The target is a RimJ/RimL family protein N-acetyltransferase from Bacteroidota.

Target sequence: MKLIPISNSLEENSSFLEAQDCPPIIDAMMDYYQKIGYNFPWVGYFAVDENKNPVGTGGFKGVPNNGKIEIAYHTFGMHEGKGIGTAICNELVSIAQNSDPSVLITARTLPVESSSCSILRKNGFTNLGVVIDPEDGEVFEWVIEKPIQP

Starting minibinder sequence: HRPTLEEVRELLEEVARKLARLKDAIDALLEGRGLPREKSEEAIRLIKESWGIMREVAEAAKEDPALARRFRELFYLLAYYEFVYVMFGGVNY

Here is the predicted structure of the unmutated complex.
Amino acid sequence: MKLIPISNSLEENSSFLEAQDCPPIIDAMMDYYQKIGYNFPWVGYFAVDENKNPVGTGGFKGVPNNGKIEIAYHTFGMHEGKGIGTAICNELVSIAQNSDPSVLITARTLPVESSSCSILRKNGFTNLGVVIDPEDGEVFEWVIEKPIQP
Amino acid sequence: HRPTLEEVRELLEEVARKLARLKDAIDALLEGRGLPREKSEEAIRLIKESWGIMREVAEAAKEDPALARRFRELFYLLAYYEFVYVMFGGVNY
């Protein structure tokens, strides 16, 4: 499984137009890039399997800010339950650490046990407990251990 | 076991109703507003339930051109709403 950037150019995204999950996501990401810019590698990604089939997405919420970067990951509904979320999370952590080893990588979940909590633990995130998100209310804040120094 | 075409039609309309219930939440996220925890939990439940239905009817919907078109329309909207939720304001689940 590997991550392919979702481009701000429709032509560069053309190989994904035939997969049902991808066109709405391309639309959303291109609109998003109009708002905040295309700041590679801090962008959205399609996750593809070994047969080049799209199975999910991952990405960064904005760019590093105050030494932190928040990740989001999502397995397409037709592909849930296959360990794909764990693999996407792993690749996002790798991208972030390789691109900026000093950045603290974070994620947020609802403050209940879930498959997302298991995904984050498997990827070395520590649950910092409940914090108040101004927009989402009570959430678990997760942070990965310190980046590997080159 | 396998749904009839009439059952497929009814299930797809159930997905449409669930997506209609999601619209206000998705609009709030697109406008940069957050969701109260109860609304976020509801959104996640509706998304998961909708995918469950879509998986159940996927093969049968192909047998009828009108149902296949309806399935594709709802699939697009559901994928869009889920992506907006996860990436633009919601939380990982």
């Amino acid at each position: 499984m590997k991550l392919i950037p979702i481009s701000n150019s429709l032509e560069e995204n053309s190989s994904f137009l035939e997969a049902q999950d991808c066109p709405p996501i391309i639309d959303a990401m291109m609109d998003y890039y109009q708002k905040i810019g295309y700041n590679f590698p801090w962008v959205g990604y399609f996750a593809v399997d070994e047969n080049k089939n799209p199975v999910g997405t991952g990405g960064f919420k904005g760019v590093p800010n105050n030494g932190k970067i928040e990740i989001a990951y999502h397995t397409f509904g037709m592909h849930e339950g296959k360990g794909i979320g764990t693999a996407i999370c792993n690749e996002l952590v790798s991208i972030a650490q390789n691109s900026d080893p000093s950045v603290l990588i974070t994620a947020r979940t609802l403050p209940v046990e879930s498959s997302s909590c298991s995904i984050l633990r498997k990827n070395g995130f520590t649950n910092l407990g409940v914090v108040i998100d101004p927009e989402d209310g009570e959430v678990f804040e997760w942070v990965i251990e310190k980046p590997i120094q080159p | 076991h396998r749904p009839t075409l009439e059952e497929v039609r009814e299930l797809l309309e159930e997905v449409a109703r669930k997506l209609a219930r999601l619209k206000d939440a998705i609009d709030a996220l697109l406008e940069g507003r957050g969701l109260p925890r109860e609304k976020s939990e509801e959104a996640i439940r509706l998304i998961k339930e909708s995918w469950g239905i879509m998986r159940e009817v996927a093969e049968a919907a192909k047998e009828d051109p009108a149902l296949a078109r309806r399935f594709r329309e709802l699939f697009y909207l559901l994928a869009y709403y889920e992506f907006v939720y996860v990436m633009f304001g919601g939380v990982n689940y």

The effect of each mutation is inferred from modelled structures, so structures and outcomes alike are computed, not measured.

Trial 1 makes Y80F in the binder's third helix and ranks level with the starting design. Tyr80 rests against the target's helical residues Pro24 and Ala28, and phenylalanine keeps these contacts while also reaching Ile25. The ring seems sufficient for this nonpolar patch, with the hydroxyl adding little. The starting design stays in place.

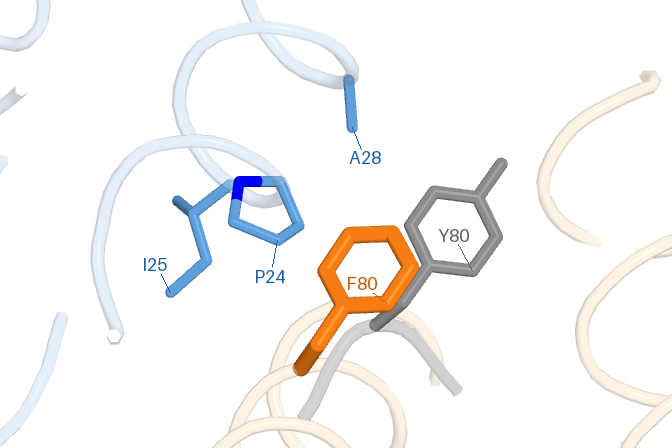
Y80F beside the target's Pro24, Ile25 and Ala28, with the old side chain in gray, the new one in orange and target residues in blue. Here and below, any dashes link polar atoms that lie close in one sampled model; the text goes by what most predictions agree on, which may be fewer bonds.

In trial 2, P36R ranks far better than the starting design. The binder's Pro36, in a loop, has no lasting contact with the target, and arginine only grazes the target's Glu135 and Asp136. Such light contact does not explain so large a gain, although a positive charge may suit this acidic patch, and removing proline may free the loop. P36R is carried forward.

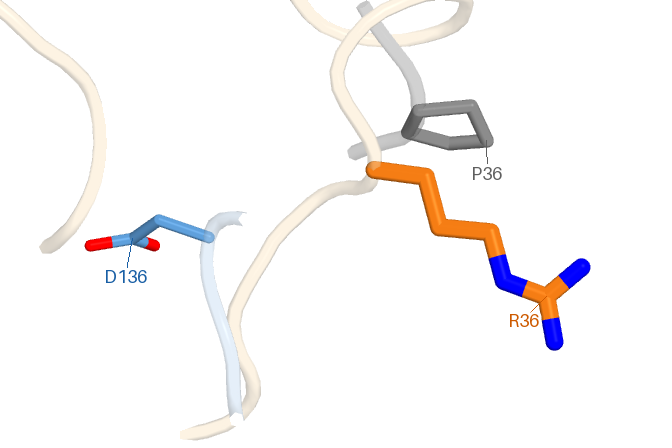
P36R near the target's Asp136.

Trial 3 tests F75Y, which ties with the best design so far. Phe75, in the binder's third helix, lies against the target's loop residues Gln20 and Asp21. Tyrosine does too, adding contact with Met78 and a hydrogen bond to Asp21, while the binder's Glu82 loses its hydrogen bond to the target's His74. The extra hydroxyl brings no net benefit, and Phe75 stays.

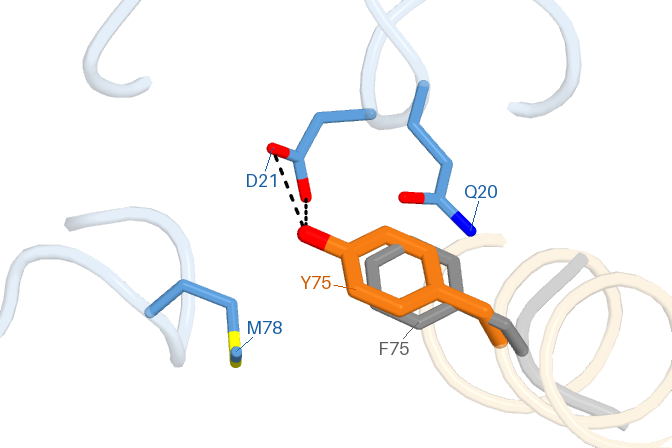
F75Y with the target's Gln20, Asp21 and Met78.

With A79T, trial 4 leaves the ranking essentially unchanged. Ala79, also in the third helix, touches the target's Pro24, and the larger threonine reaches Asp21 and Ile25 as well. There is evidently room for a branched side chain, but filling it is not enough here, and the mutation is set aside.

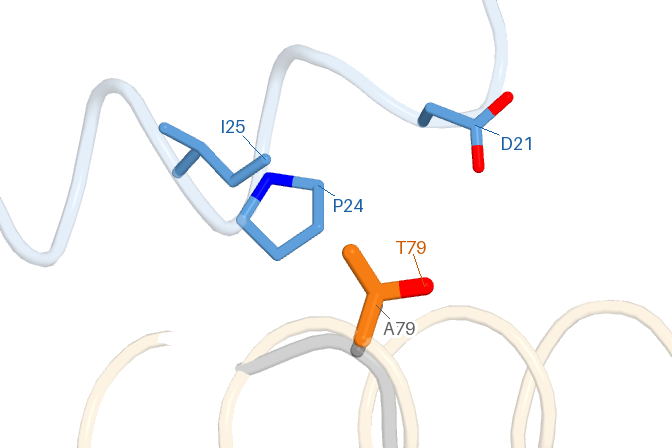
A79T with the target's Asp21, Pro24 and Ile25.

V91F, in trial 5, ranks neither better nor worse. Val91 sits in the binder's C-terminal tail against the target's Arg108, Thr109 and Leu110. Phenylalanine preserves those contacts and extends to Asp136 and Val139. The site accepts a larger hydrophobic group without rewarding it, so valine remains.

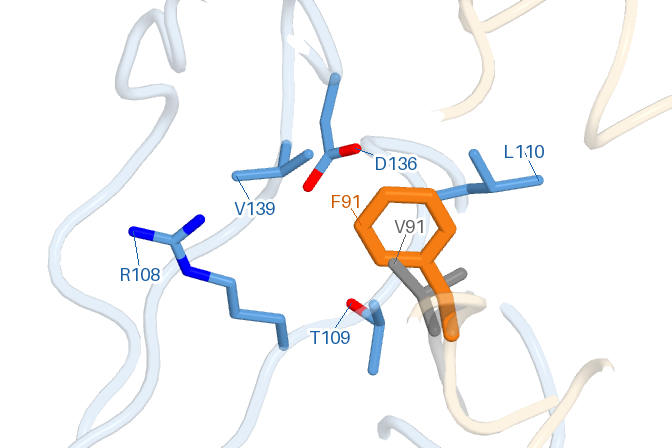
V91F with the target's Arg108, Thr109, Leu110, Asp136 and Val139.

Trial 6 combines S50M+A79T and ranks better than the best design so far. Thr79 again adds the target's Ile25 to alanine's contact with Pro24. Position 50, in the binder's second helix, stays clear of the target as either serine or methionine. Because A79T alone made no difference, Met50 probably contributes, by itself or together with Thr79, although the contacts do not show how. Both mutations are kept.

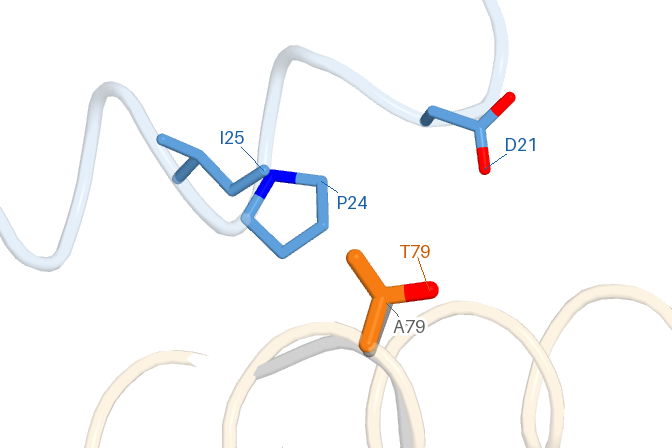
A79T beside the target's Asp21, Pro24 and Ile25.

In trial 7, P3L+D24E+S40H ranks better. Binder positions 3, near the N-terminus, and 24, in the first helix, are away from the interface before and after. In the second helix, His40 does what Ser40 did, touching the target's Leu110 and hydrogen bonding to Asp136. Nearby, the backbones of the binder's Gly34 and Leu35 gain hydrogen bonds to the target's Glu135 and Asp136, respectively. The loop may be better seated, but no single mutation can be credited, and all three go forward.

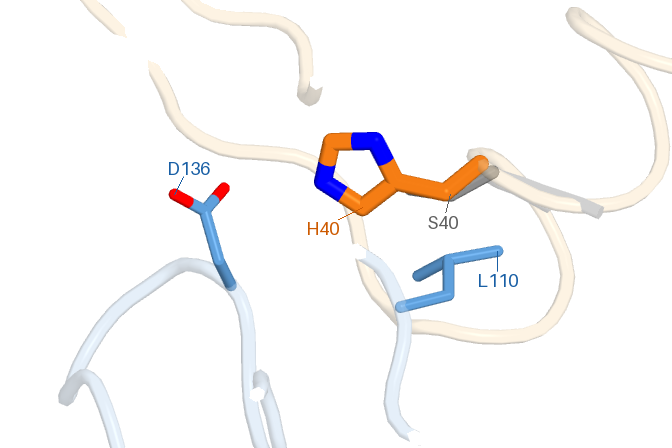
S40H with the target's Leu110 and Asp136.

Trial 8 introduces L30E, with no real change in rank. Leu30, in the binder's first helix, only brushes the target's Lys35, and glutamate forms no lasting contact despite its complementary charge. The backbone hydrogen bonds from the binder's Gly34 and Leu35 disappear at no evident cost, which suggests that they are dispensable. Leu30 is retained.

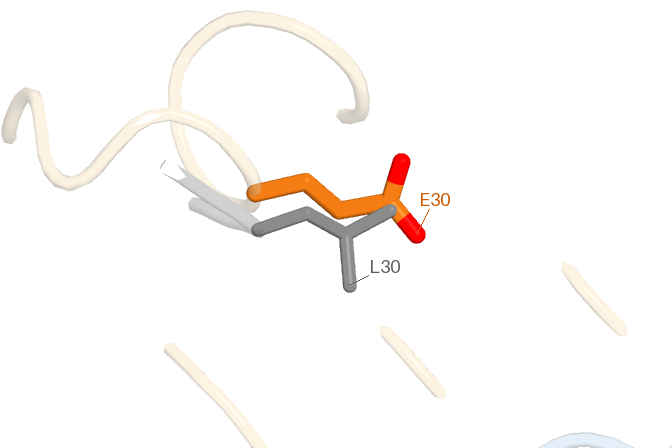
L30E, with no target residue close enough to be drawn.

E10R+L30E, in trial 9, also comes out even with the best design so far. Position 10 of the binder's first helix is out of contact with either charge, and Glu30 again gives up the faint touch on the target's Lys35. Reversing a charge away from the interface appears to matter little, and neither mutation is adopted.

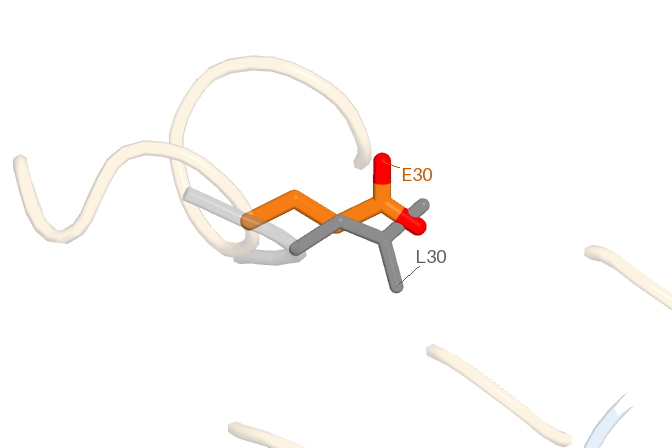
L30E in the E10R+L30E variant, with no target residue near enough to show.

Trial 10 makes L11K and ranks much the same. Neither leucine nor lysine at this first-helix position engages the target, and the other contacts are undisturbed. The best design so far is unchanged.

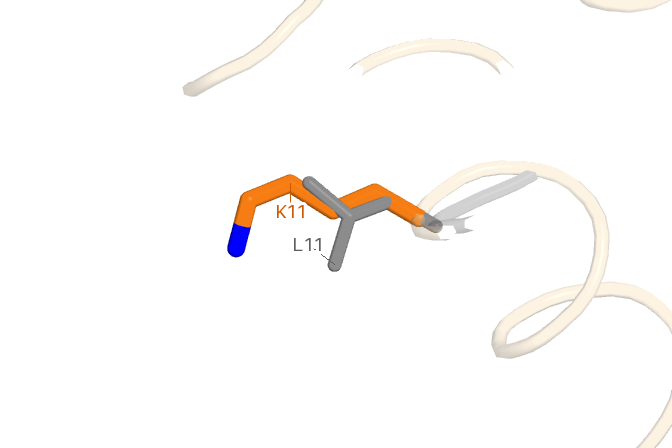
L11K, with no target residue within drawing range.

In trial 11, L30I+V91D ranks far worse. Ile30 loses the marginal contact with the target's Lys35, as the harmless Glu30 did. Asp91 keeps the target's Thr109 but lets go of Arg108 and Leu110. Since valine and phenylalanine both serve at position 91, the likelier cause is a carboxylate placed where hydrophobic packing is preferred, though it is not tested alone. Both mutations are discarded.

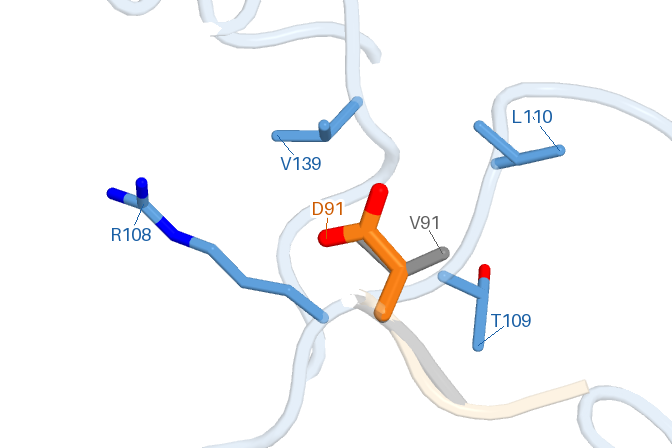
V91D with the target's Arg108, Thr109, Leu110 and Val139.

The pair R55K+Y76L, in trial 12, ranks far worse than the best design so far. In the binder's second helix, lysine preserves most of what Arg55 does: a hydrogen bond to the backbone of the target's Gly77, contact with Met78 and a salt bridge to Glu80. The change in the third helix is greater. Tyr76 lies against the target's Pro23 and Pro24 and hydrogen bonds to Asp27, whereas leucine meets Gln20 and Asp21 instead. The binder's Thr79 also leaves the target's Pro24 and Ile25. Losing the tyrosine plausibly unseats this helix, although Lys55 may share the blame, and neither mutation is kept.

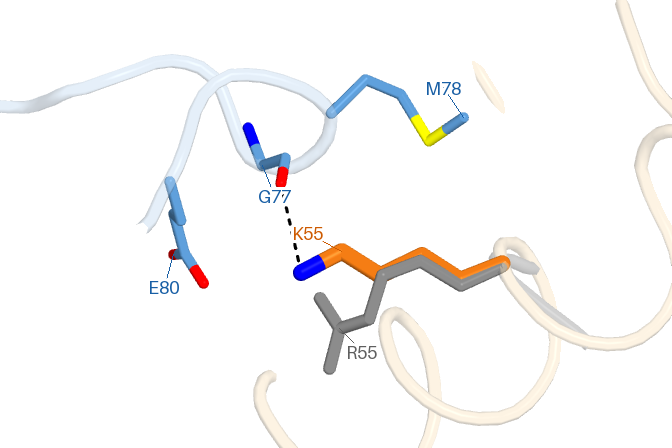
R55K with the target's Gly77, Met78 and Glu80, the old binder overlaid on the new pose.

Trial 13 brings together H40M+Y80Q+F83I and ranks worse. Met40 still touches the target's Leu110 and Asp136 but lacks histidine's hydrogen bond. Gln80 only skims Pro24, Asp27 and Ala28, which the tyrosine ring covered. Ile83, in the third helix, retains the target's Ile25 and Thr57 but falls short of Ala28 and Met29, both reached by Phe83. Thinner packing against the target helix is a reasonable explanation, but the three effects cannot be separated. None of the mutations is carried forward.

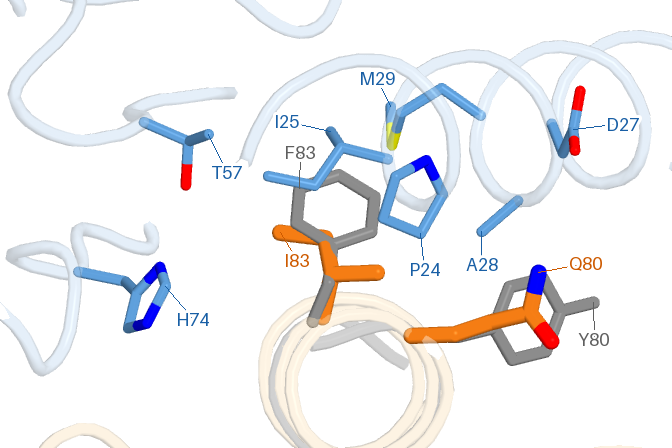
F83I and Y80Q with the target's Pro24, Ile25, Asp27, Ala28, Met29, Thr57 and His74.

R33F+L35I+F71W, in trial 14, ranks worse as well. In the binder's loop, Phe33 grazes the target's Glu135 as arginine did, but without a complementary charge, and Ile35 lacks the backbone hydrogen bond from Leu35 to Asp136. In the third helix, Trp71 adds a faint touch on the target's Met78 to phenylalanine's on Gln20. These peripheral changes do not clearly explain the drop, especially as trial 8 lost the same bond without penalty. The set is rejected.

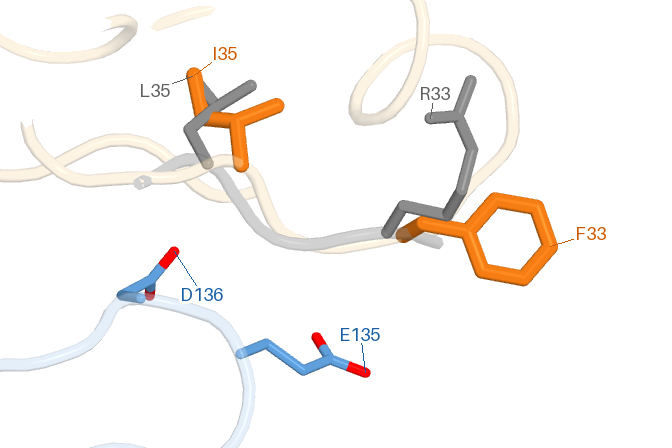
L35I and R33F near the target's Glu135 and Asp136.

Trial 15 tests L35D+N92Q+Y93R, which ranks worse. Asp35 loses leucine's backbone bond to the target's Asp136 and puts a negative charge in the loop facing that acidic patch. In the binder's tail, the Asn92 side chain hydrogen bonds to the backbones of the target's Ile71, Tyr73 and Arg108. The longer glutamine keeps only the Tyr73 bond among these, though the main-chain bond to Arg108 survives. Arg93 gains a salt bridge to the target's Glu80 and backbone hydrogen bonds to Ser115 and Ser116, which Tyr93 merely brushed. The misplaced amide, the added acid or both may outweigh these gains, and the mutations are dropped.

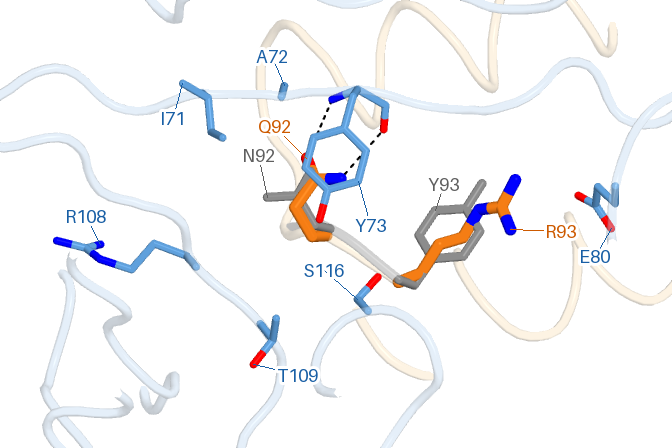
N92Q and Y93R with the target's Ile71, Ala72, Tyr73, Glu80, Arg108, Thr109 and Ser116.

With L5R, trial 16 ranks on a par with the best design so far. Position 5, early in the binder's first helix, does not engage the target with either side chain. The hydrogen bond from the binder's Gly34 to the target's Glu135 lapses, again without apparent cost. Leu5 stays.

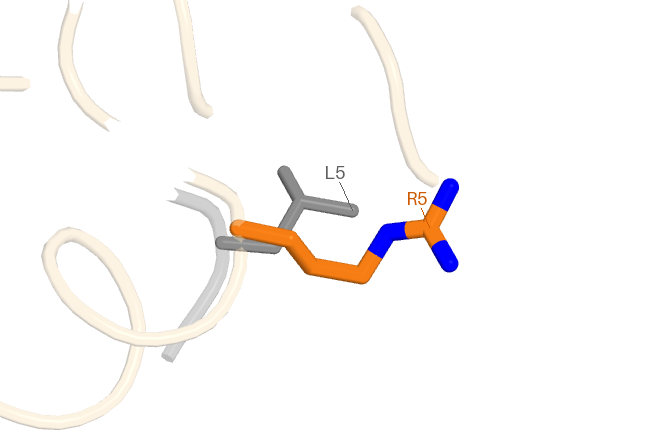
L5R, with no target residue close enough to appear.

In trial 17, A58D+Y76T+V86E ranks far worse. Asp58, in the binder's second helix, presses on the target's Met78, which alanine only grazed. Glu86, in the third, touches the target's His74 as valine did, so both sites now carry acids in place of nonpolar groups. Thr76 hydrogen bonds to the target's Gln20 and Asp21 but abandons Pro23, Pro24 and Asp27, and the binder's Thr79 again leaves Pro24 and Ile25. The resemblance to trial 12 points to the loss of Tyr76, although the new charges may contribute. None of the three is kept.

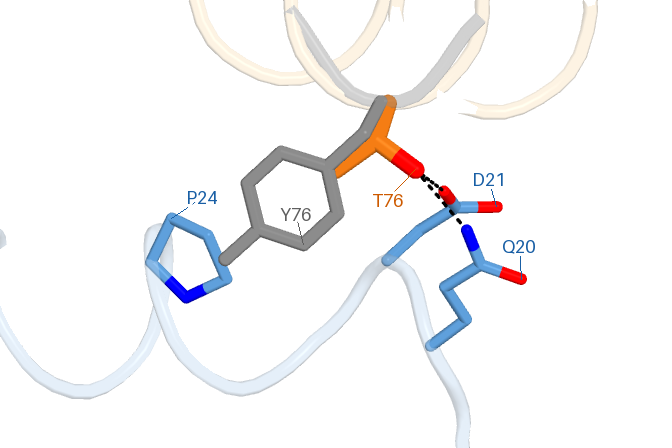
Y76T with the target's Gln20, Asp21 and Pro24, the old binder overlaid on the new pose.

The best design overall is the one from trial 7, carrying P3L+D24E+P36R+S40H+S50M+A79T. It ranks far better than the starting design, and its interface is predicted with confidence.

Final sequence: HRLTLEEVRELLEEVARKLARLKEAIDALLEGRGLRREKHEEAIRLIKEMWGIMREVAEAAKEDPALARRFRELFYLLTYYEFVYVMFGGVNY

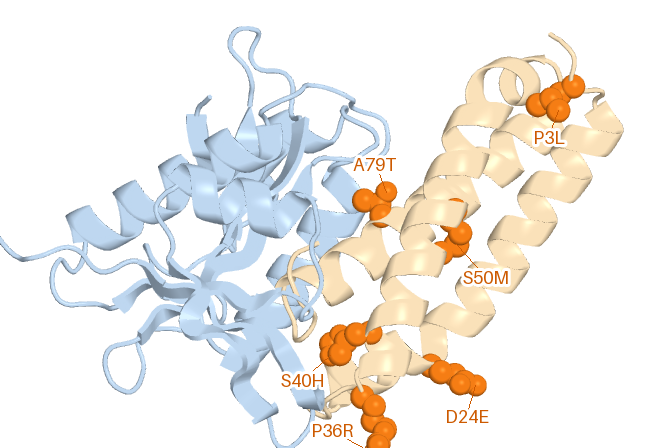
The whole final complex, with the target in pale blue, the binder in pale orange and side chains that differ from the start as orange spheres.

Against this target, the predictions favor a binder helix that lays aromatic side chains along the target surface from Pro23 to Met29. On the binder, that means tyrosine at 76, tyrosine or phenylalanine at 80 and phenylalanine at 83, with either ring accepted at 75 and room for threonine at 79. The binder's tail appears to need a hydrophobic residue at 91 against the target's Leu110, and an asparagine at 92 whose short amide fits the target backbone. From the second helix, Trp51 and Arg55 meet the target around Gly77 and Met78, while Arg37, His40 and Ile44 cover the region of Leu110 and Pro111, although none of these is tested in isolation. Arginine in place of proline at binder position 36, near the target's Glu135 and Asp136, gives the clearest gain from a single mutation.

The predictions argue against smaller, nonaromatic residues at binder positions 76, 80 and 83, a longer side chain at 92, and acids at 91 or perhaps 35, 58 and 86. Each of these warnings rests on combined mutations and is therefore an inference. New charges at the first-helix positions tried make little difference, and extra contacts alone do not guarantee a better rank.